# Shaping a minibinder for the endoribonuclease YoeB

Target, YoeB from the Terrabacteria group: MSNRWKVKIKSSAKGDLKKVLRSPLRQSFEEIKNVLESDPYKPIQSFEKLTPPAAGYYSRRINGQHRVVYTIDKVTKIVEIYSCWAHYESGNLEMSGKSNSRKN

Starting binder, 93 residues: SRAALDRVERSLDAMERTLGDPRARNEHASRAGSQLVDLYRAGLGGSSRVRRLLRRLVRLAKRVSDDVADLDVNFNDPADMESAAIYISLVFA

A model of the two together, with the target as the first chain:
Amino acid sequence: MSNRWKVKIKSSAKGDLKKVLRSPLRQSFEEIKNVLESDPYKPIQSFEKLTPPAAGYYSRRINGQHRVVYTIDKVTKIVEIYSCWAHYESGNLEMSGKSNSRKN
Amino acid sequence: SRAALDRVERSLDAMERTLGDPRARNEHASRAGSQLVDLYRAGLGGSSRVRRLLRRLVRLAKRVSDDVADLDVNFNDPADMESAAIYISLVFA
């Protein structure tokens, strides 16, 4: 209880969240949400810090094609979900979910 | 379990009293949603009282959120009710 993180969602990701929760991916998303609330750094679910590292984005896989992308604020203990349905396009932060292979 | 349900009801009462104060209302809404999610995770979501509390949460949330206003919840489907609780807990967080 005392080590619980608050999980929030960006306005731009709310529509994707509806899709996830109404799909077969719902249970996998719930498992990721549980992990984010207890330890957003836990090295499971294909946990990854995205490029560029200074932007502070992390991801966890829902399945082979979909990721939950989020930020962590250690001071406030807030995790904010930026995406939860499809991989990001490169124009926002060059997230690793755009293609099958990337040079990092 | 009765104490957990009473806590949800108190969160909803607080939400209803503060609908005109977005900061306070959002805190109470997110807390109510999270409390219901905890009940679903614990296997305690099968009662008619949980259904009524979730229905109340959805009704109050629709009054103050366009995102929830578009949410079509099947209150005869426990998975859909749990999904609604998760959605509201995050949207109001």

The site on YoeB combines strand and helix surfaces. Its hydrophobic residues V7, I9, L17, L21 and F29 lie among positive charges (R4, K6, K8, K14, K18, R22, R26, K33) and the acidic E30 and E37. The binder lays helix 5 across this surface, with helices 2 and 4 adding mostly polar contacts.

All structures here are computed, as is every verdict on whether binding rises, falls or holds steady; nothing is measured. Each round mutates the binder, starting from the best design so far and being compared with it.

## Helix 5 and its flanking contacts

Round 1. What happens with R41L + I86R, in helices 2 and 5?

Prediction: Computed binding goes down sharply, and no reliable complex emerges. Binder R41 originally hydrogen-bonds to target N34, while I86 rests against target L21 and E30. Losing a polar contact or putting a charge beside leucine could each be costly.

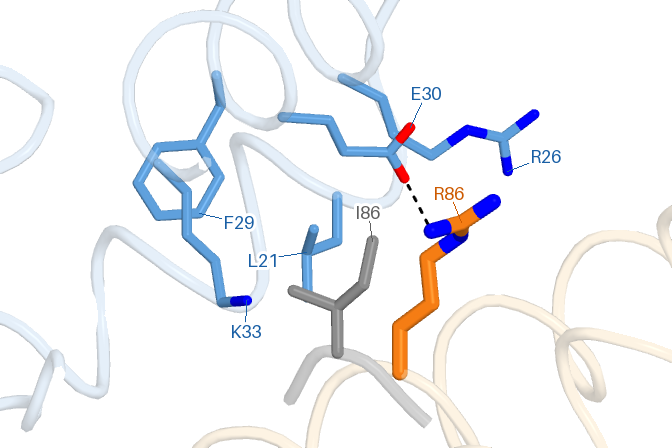
I86R is shown with the old side chain in gray, the new one in orange, and target L21, R26, F29, E30 and K33 in blue. The close-ups each come from a single predicted structure, whose polar contacts are dashed; the text goes by what most predictions agree on, which may be fewer bonds.

Round 2. How do two aromatics in helix 5, E82W + L90F, fare?

Prediction: The modelled interface deteriorates. Binder W82 lies against target R26 but gives up the salt bridge that glutamate makes there. F90 keeps leucine's contacts with target V7, L17, F29 and K33 and also reaches target I81, so a longer reach does not guarantee a better design.

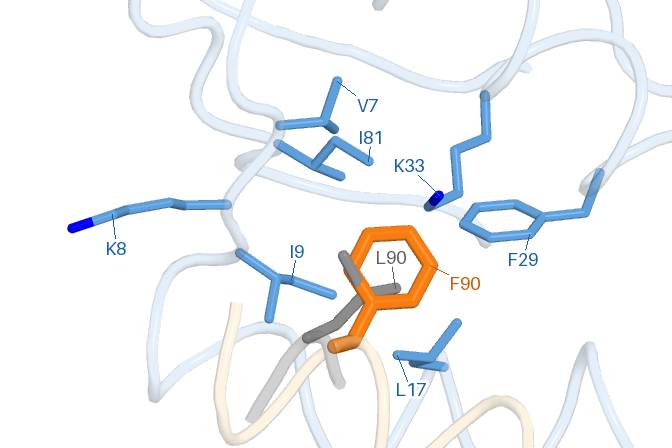
L90F is shown among target residues including V7, L17, F29, K33 and I81.

Round 3. What follows from Y87I + V91D, also in helix 5?

Prediction: The modelled interaction gets much weaker, leaving the binder's placement uncertain. Binder Y87 normally covers target L17, K18 and L21, and V91 leans on target K14. Aspartate might seem a natural partner for lysine, but these positions may depend more on nonpolar packing, including against lysine's carbon chain.

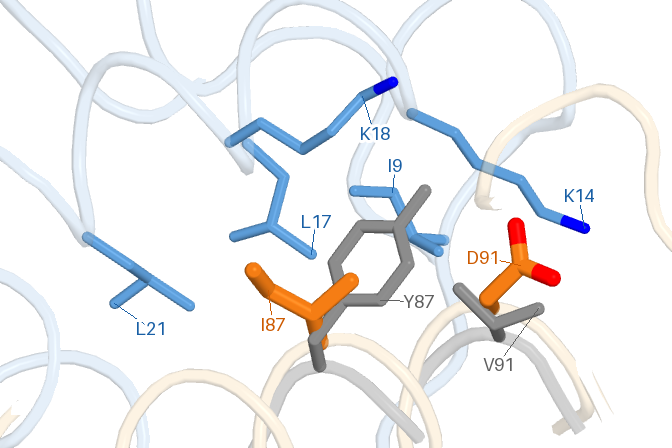
Y87I + V91D appears with target I9, K14, L17, K18 and L21.

Round 4. Where does E27I + D67Q + D72E + A93F lead?

Prediction: It is far inferior by the score, with no dependable docking. Beforehand, binder D67 in helix 4 forms a salt bridge with target K14, loop residue D72 has a backbone hydrogen bond with target R22, and terminal A93 touches target K8. Binder E27 has no lasting contact. Neutralizing D67 is one possible cause among several.

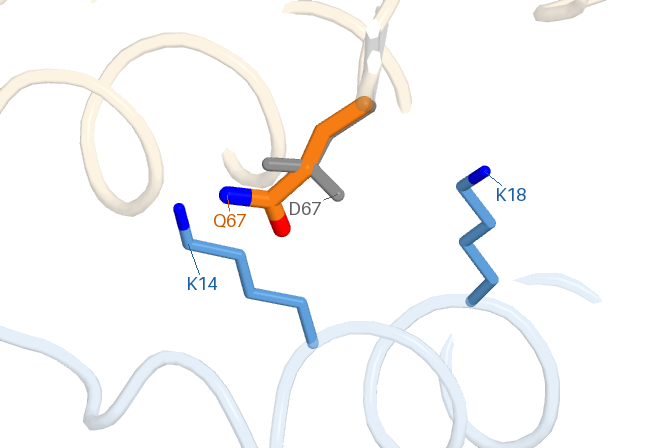
D67Q is laid onto the earlier design's pose beside target K14 and K18.

Round 5. What is the effect of R41A + L71N, in helices 2 and 4?

Prediction: The pair is predicted to diminish binding. Alanine loses R41's hydrogen bond to target N34, and asparagine loses L71's faint contact with target K18 and R22. Neither replacement finds a steady partner.

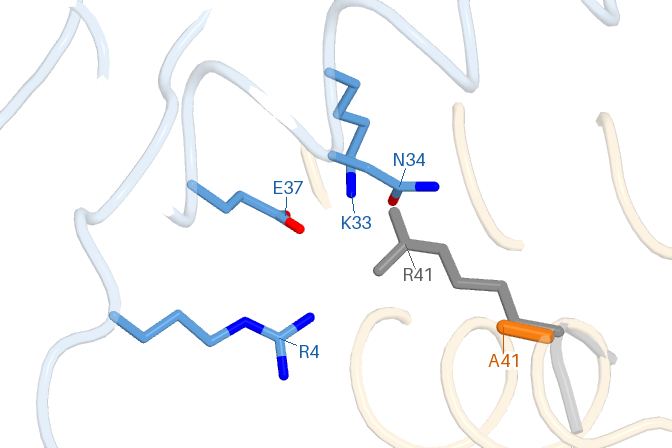
R41A is shown with target R4, K33, N34 and E37.

Round 6. What comes of K62R + L90I, in helices 3 and 5?

Prediction: The modelled interface improves, and both mutations are carried forward. Binder I90 contacts target I9 in place of V7, keeping L17, F29 and K33. Elsewhere, binder R41 gains a salt bridge with target E30, and A93 reaches target K6. Position 62 makes no steady contact either way, so isoleucine's branched shape is the likelier explanation, though it is not tested alone.

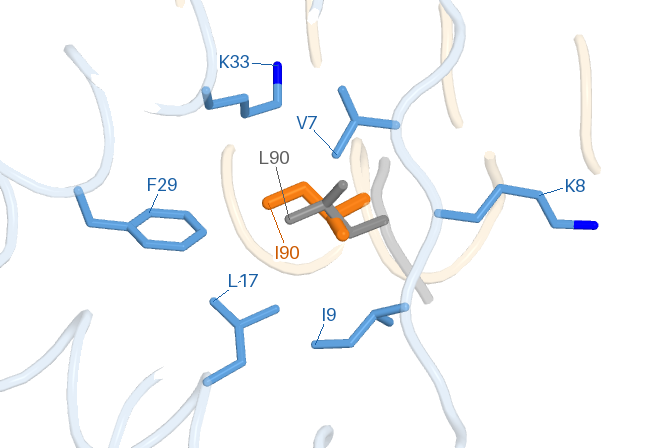
L90I appears among target V7, K8, I9, L17, F29 and K33.

## Around target K14, K18 and L21

Round 7. How does the design respond to R41L + S83E + I86H + A93W?

Prediction: Computed binding drops steeply, and the complex cannot be modelled with confidence. Binder R41 can no longer pair with target E30. The other mutations replace S83, which hydrogen-bonds to the backbone of target L21; I86, which meets target L21, R26 and E30; and A93, which touches target K6 and K8. No single cause can be separated out.

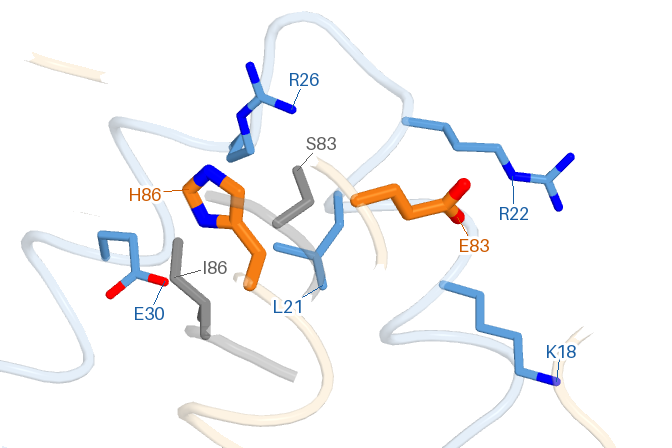
S83E + I86H is shown with target K18, L21, R22, R26 and E30.

Round 8. What does D67L + L71I do in helix 4?

Prediction: The modelled interface deteriorates badly, with no trustworthy arrangement left. Binder D67 has a salt bridge to target K14 and a backbone hydrogen bond with target K18, on which L71 also rests. Leucine at 67 cannot balance a lysine's charge, which plausibly contributes.

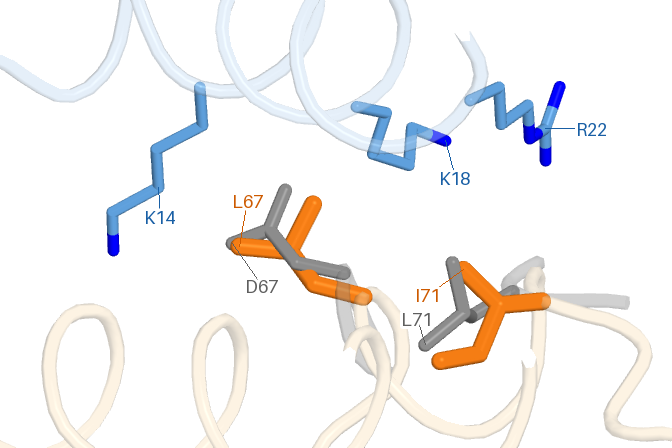
D67L + L71I appears beside target K14, K18 and R22.

Round 9. And what about R41S + D67E?

Prediction: The modelled interaction gets weaker. Binder E67 preserves the salt bridge to target K14 but loses the backbone hydrogen bond with K18, while S41 gives up the salt bridge to target E30. Keeping the charge at 67 is not enough in this combination.

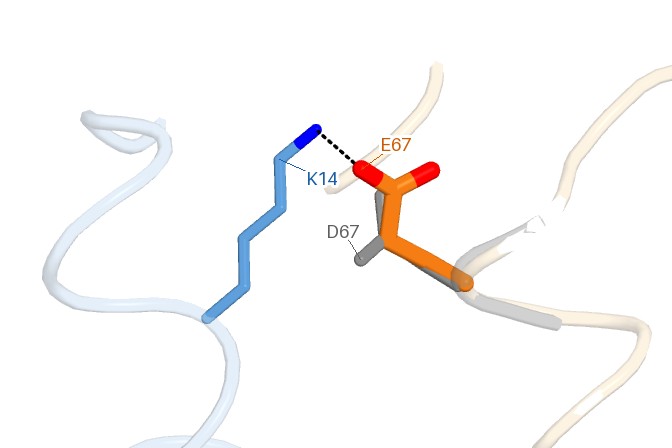
D67E is shown next to target K14.

Round 10. How does L71F + D80K + S83D + I86N turn out?

Prediction: This set is predicted to diminish binding greatly, and no clear binding mode remains. Before mutation, binder L71 lies against target K18, D80 only grazes target R22, and S83 and I86 both engage target L21. Surrounding that leucine with aspartate and asparagine probably suits it poorly.

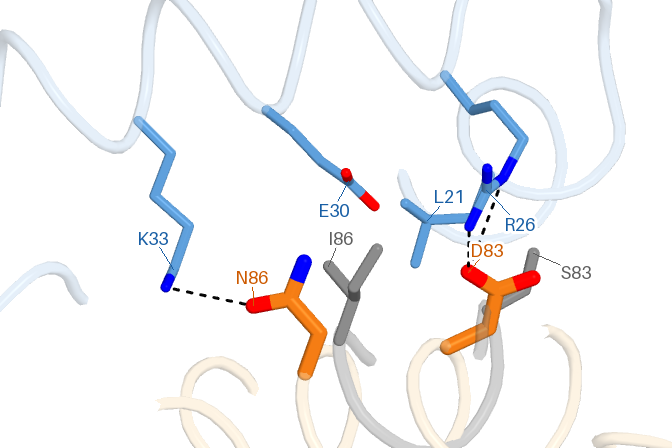
S83D + I86N appears with target L21, R26, E30 and K33.

## The target strand and the helix bearing E30

Round 11. What results from V37Y + D67Q + I90L + A93T?

Prediction: The variant is far inferior by the score and lacks a credible pose. Leucine at binder position 90 docks in the starting design, so that reversal seems an insufficient explanation. Binder D67 also loses its charge beside target K14, while larger side chains replace V37, near target E30, and A93, against target K6 and K8.

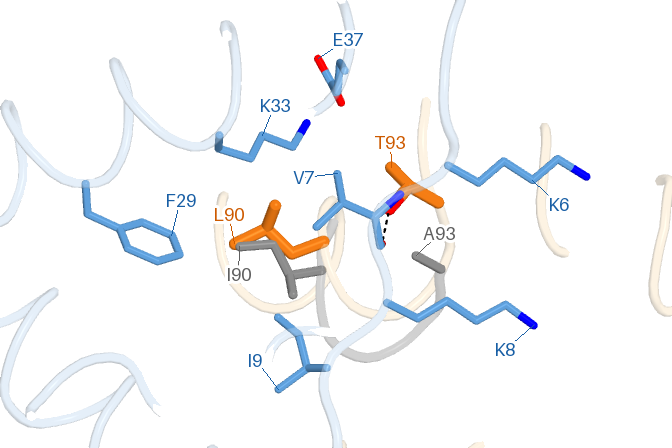
I90L + A93T is shown with target residues including K6, K8, I9, F29 and K33.

Round 12. What happens when D72G + E82Q removes two negative charges?

Prediction: Computed binding goes up, and both mutations join the best design so far. Binder E82 pairs with target R26 but sits near the like-charged E30; Q82 hydrogen-bonds to that glutamate instead. G72 only brushes target R22, losing the backbone hydrogen bond. Relief of repulsion may outweigh the lost contacts. E82W also removes this charge, but makes no such bond and comes with L90F.

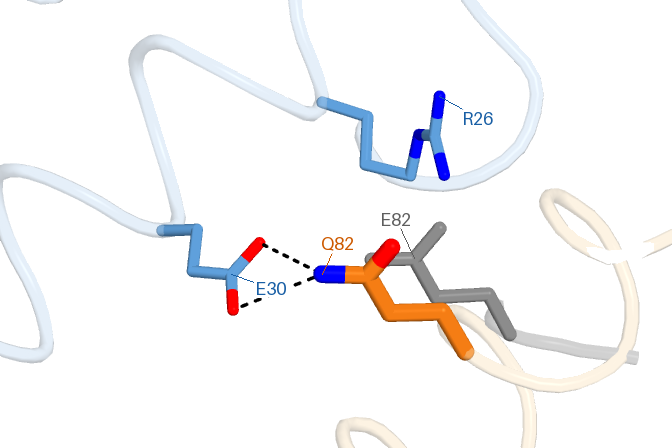
E82Q appears with target R26 and E30.

Round 13. Where does D70E + A79M + I90E + A93L take the design?

Prediction: The modelled interaction gets far weaker, and the binder has no convincing placement. Binder D70 and A79 hardly reach the target, and A93 touches target K6 and K8. I90 nestles against target K8, I9, L17, F29 and K33, so a charge in that largely nonpolar pocket is the leading suspect.

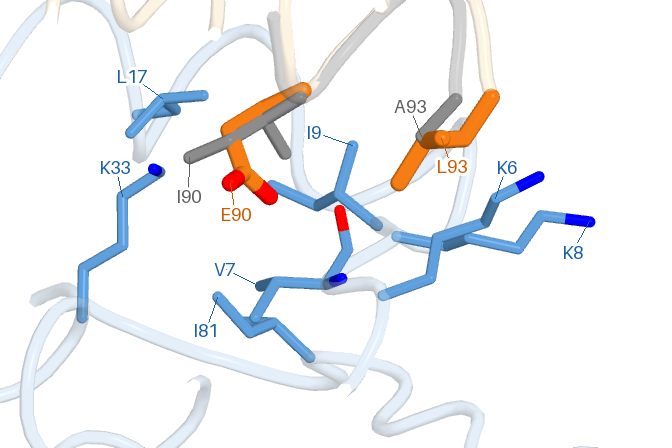
I90E + A93L is laid onto the earlier design's pose near target residues including K6, K8, I9, L17 and K33.

Round 14. How does V37L + L54I + D80A + Q82R compare?

Prediction: It is predicted to boost binding, and all four mutations are kept. Binder R82 packs against target E30 and turns the hydrogen bond into a salt bridge, despite nearby target R26. L37 skims target E30 and K33, while positions 54 and 80 make no steady contact. Binder L71 also gains a backbone hydrogen bond with target R22. The new charge pair is a plausible contributor, though it is not isolated.

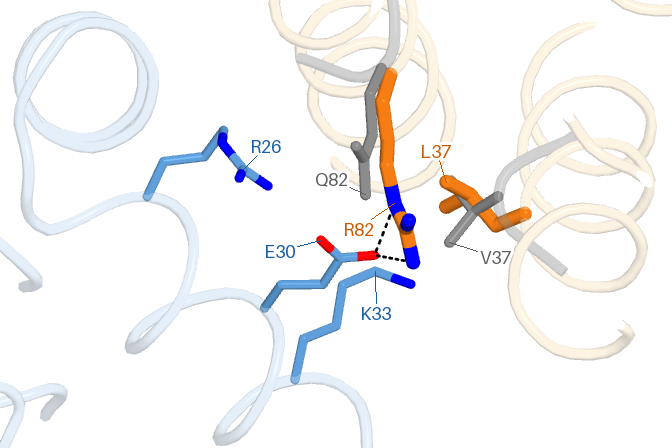
V37L + Q82R is shown with target R26, E30 and K33.

## Along binder helices 2 and 5

Round 15. What does L37A + S83A + S89T + V91M bring?

Prediction: Computed binding goes down. Binder A83 touches target L21 but lacks the hydroxyl to bond with its backbone. A37 loses its light contacts, T89 stays marginal, and D67 loses its backbone hydrogen bond with target K18. M91 reaches target L17 as well as K14, apparently without making up the difference.

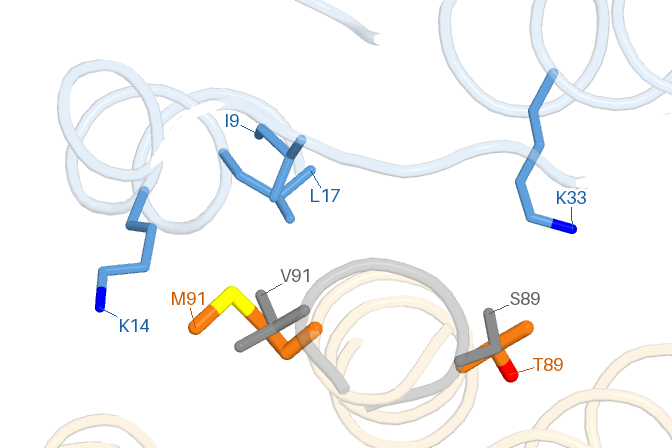
S89T + V91M appears with target I9, K14, L17 and K33.

Round 16. What is the verdict on S34W + Y87E?

Prediction: The modelled interface deteriorates severely, leaving no reliable structure. Binder S34 only grazes target R4, whereas Y87 spreads over target L17, K18 and L21. As in round 3, losing the ring probably removes useful packing, although the bulky tryptophan could also interfere.

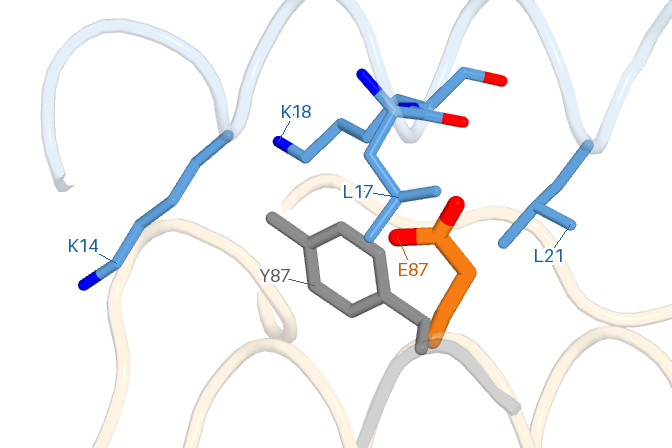
Y87E is laid onto the earlier design's pose beside target K14, L17, K18 and L21.

## The whole interface

The overall best comes from round 14 and is far superior to the start by the score. It carries V37L + L54I + K62R + D72G + D80A + E82R + L90I, and its interface is predicted with confidence.

Final binder: SRAALDRVERSLDAMERTLGDPRARNEHASRAGSQLLDLYRAGLGGSSRVRRLIRRLVRLARRVSDDVADLGVNFNDPAAMRSAAIYISIVFA

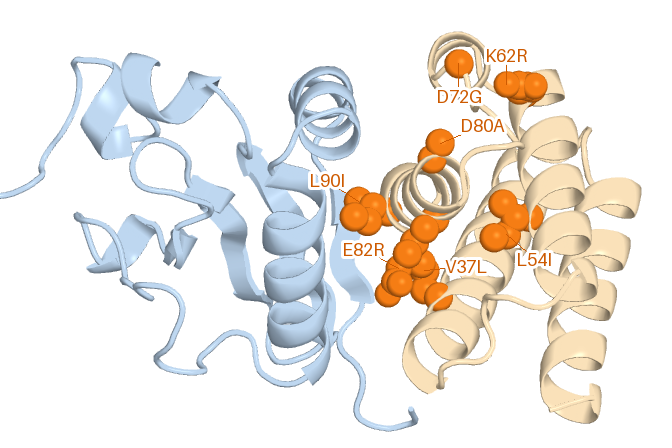
The final complex shows the target in pale blue and the binder in pale orange, with side chains that differ from the start as orange spheres.

Because every round combines mutations, preferences at single positions are inferences. The predictions favor a hydrophobic face on binder helix 5: I86 against target L21 and F29, aromatic Y87 over target L17, K18 and L21, I90 beside target I9, L17 and F29, and V91 on target K14. They also favor a small A93, and S83 to hydrogen-bond with the backbone of target L21.

Around that face, they favor complementary charges. In the final model, binder R82 pairs with target E30, R41 with target E37, D67 with target K18, and the never-mutated D38 with target R4. The partners of R41 and D67 shift between models, but every variant replacing either fares worse. The predictions argue against removing those two residues, placing polar or charged side chains at 86 or 90, giving up the ring at 87, or enlarging 93.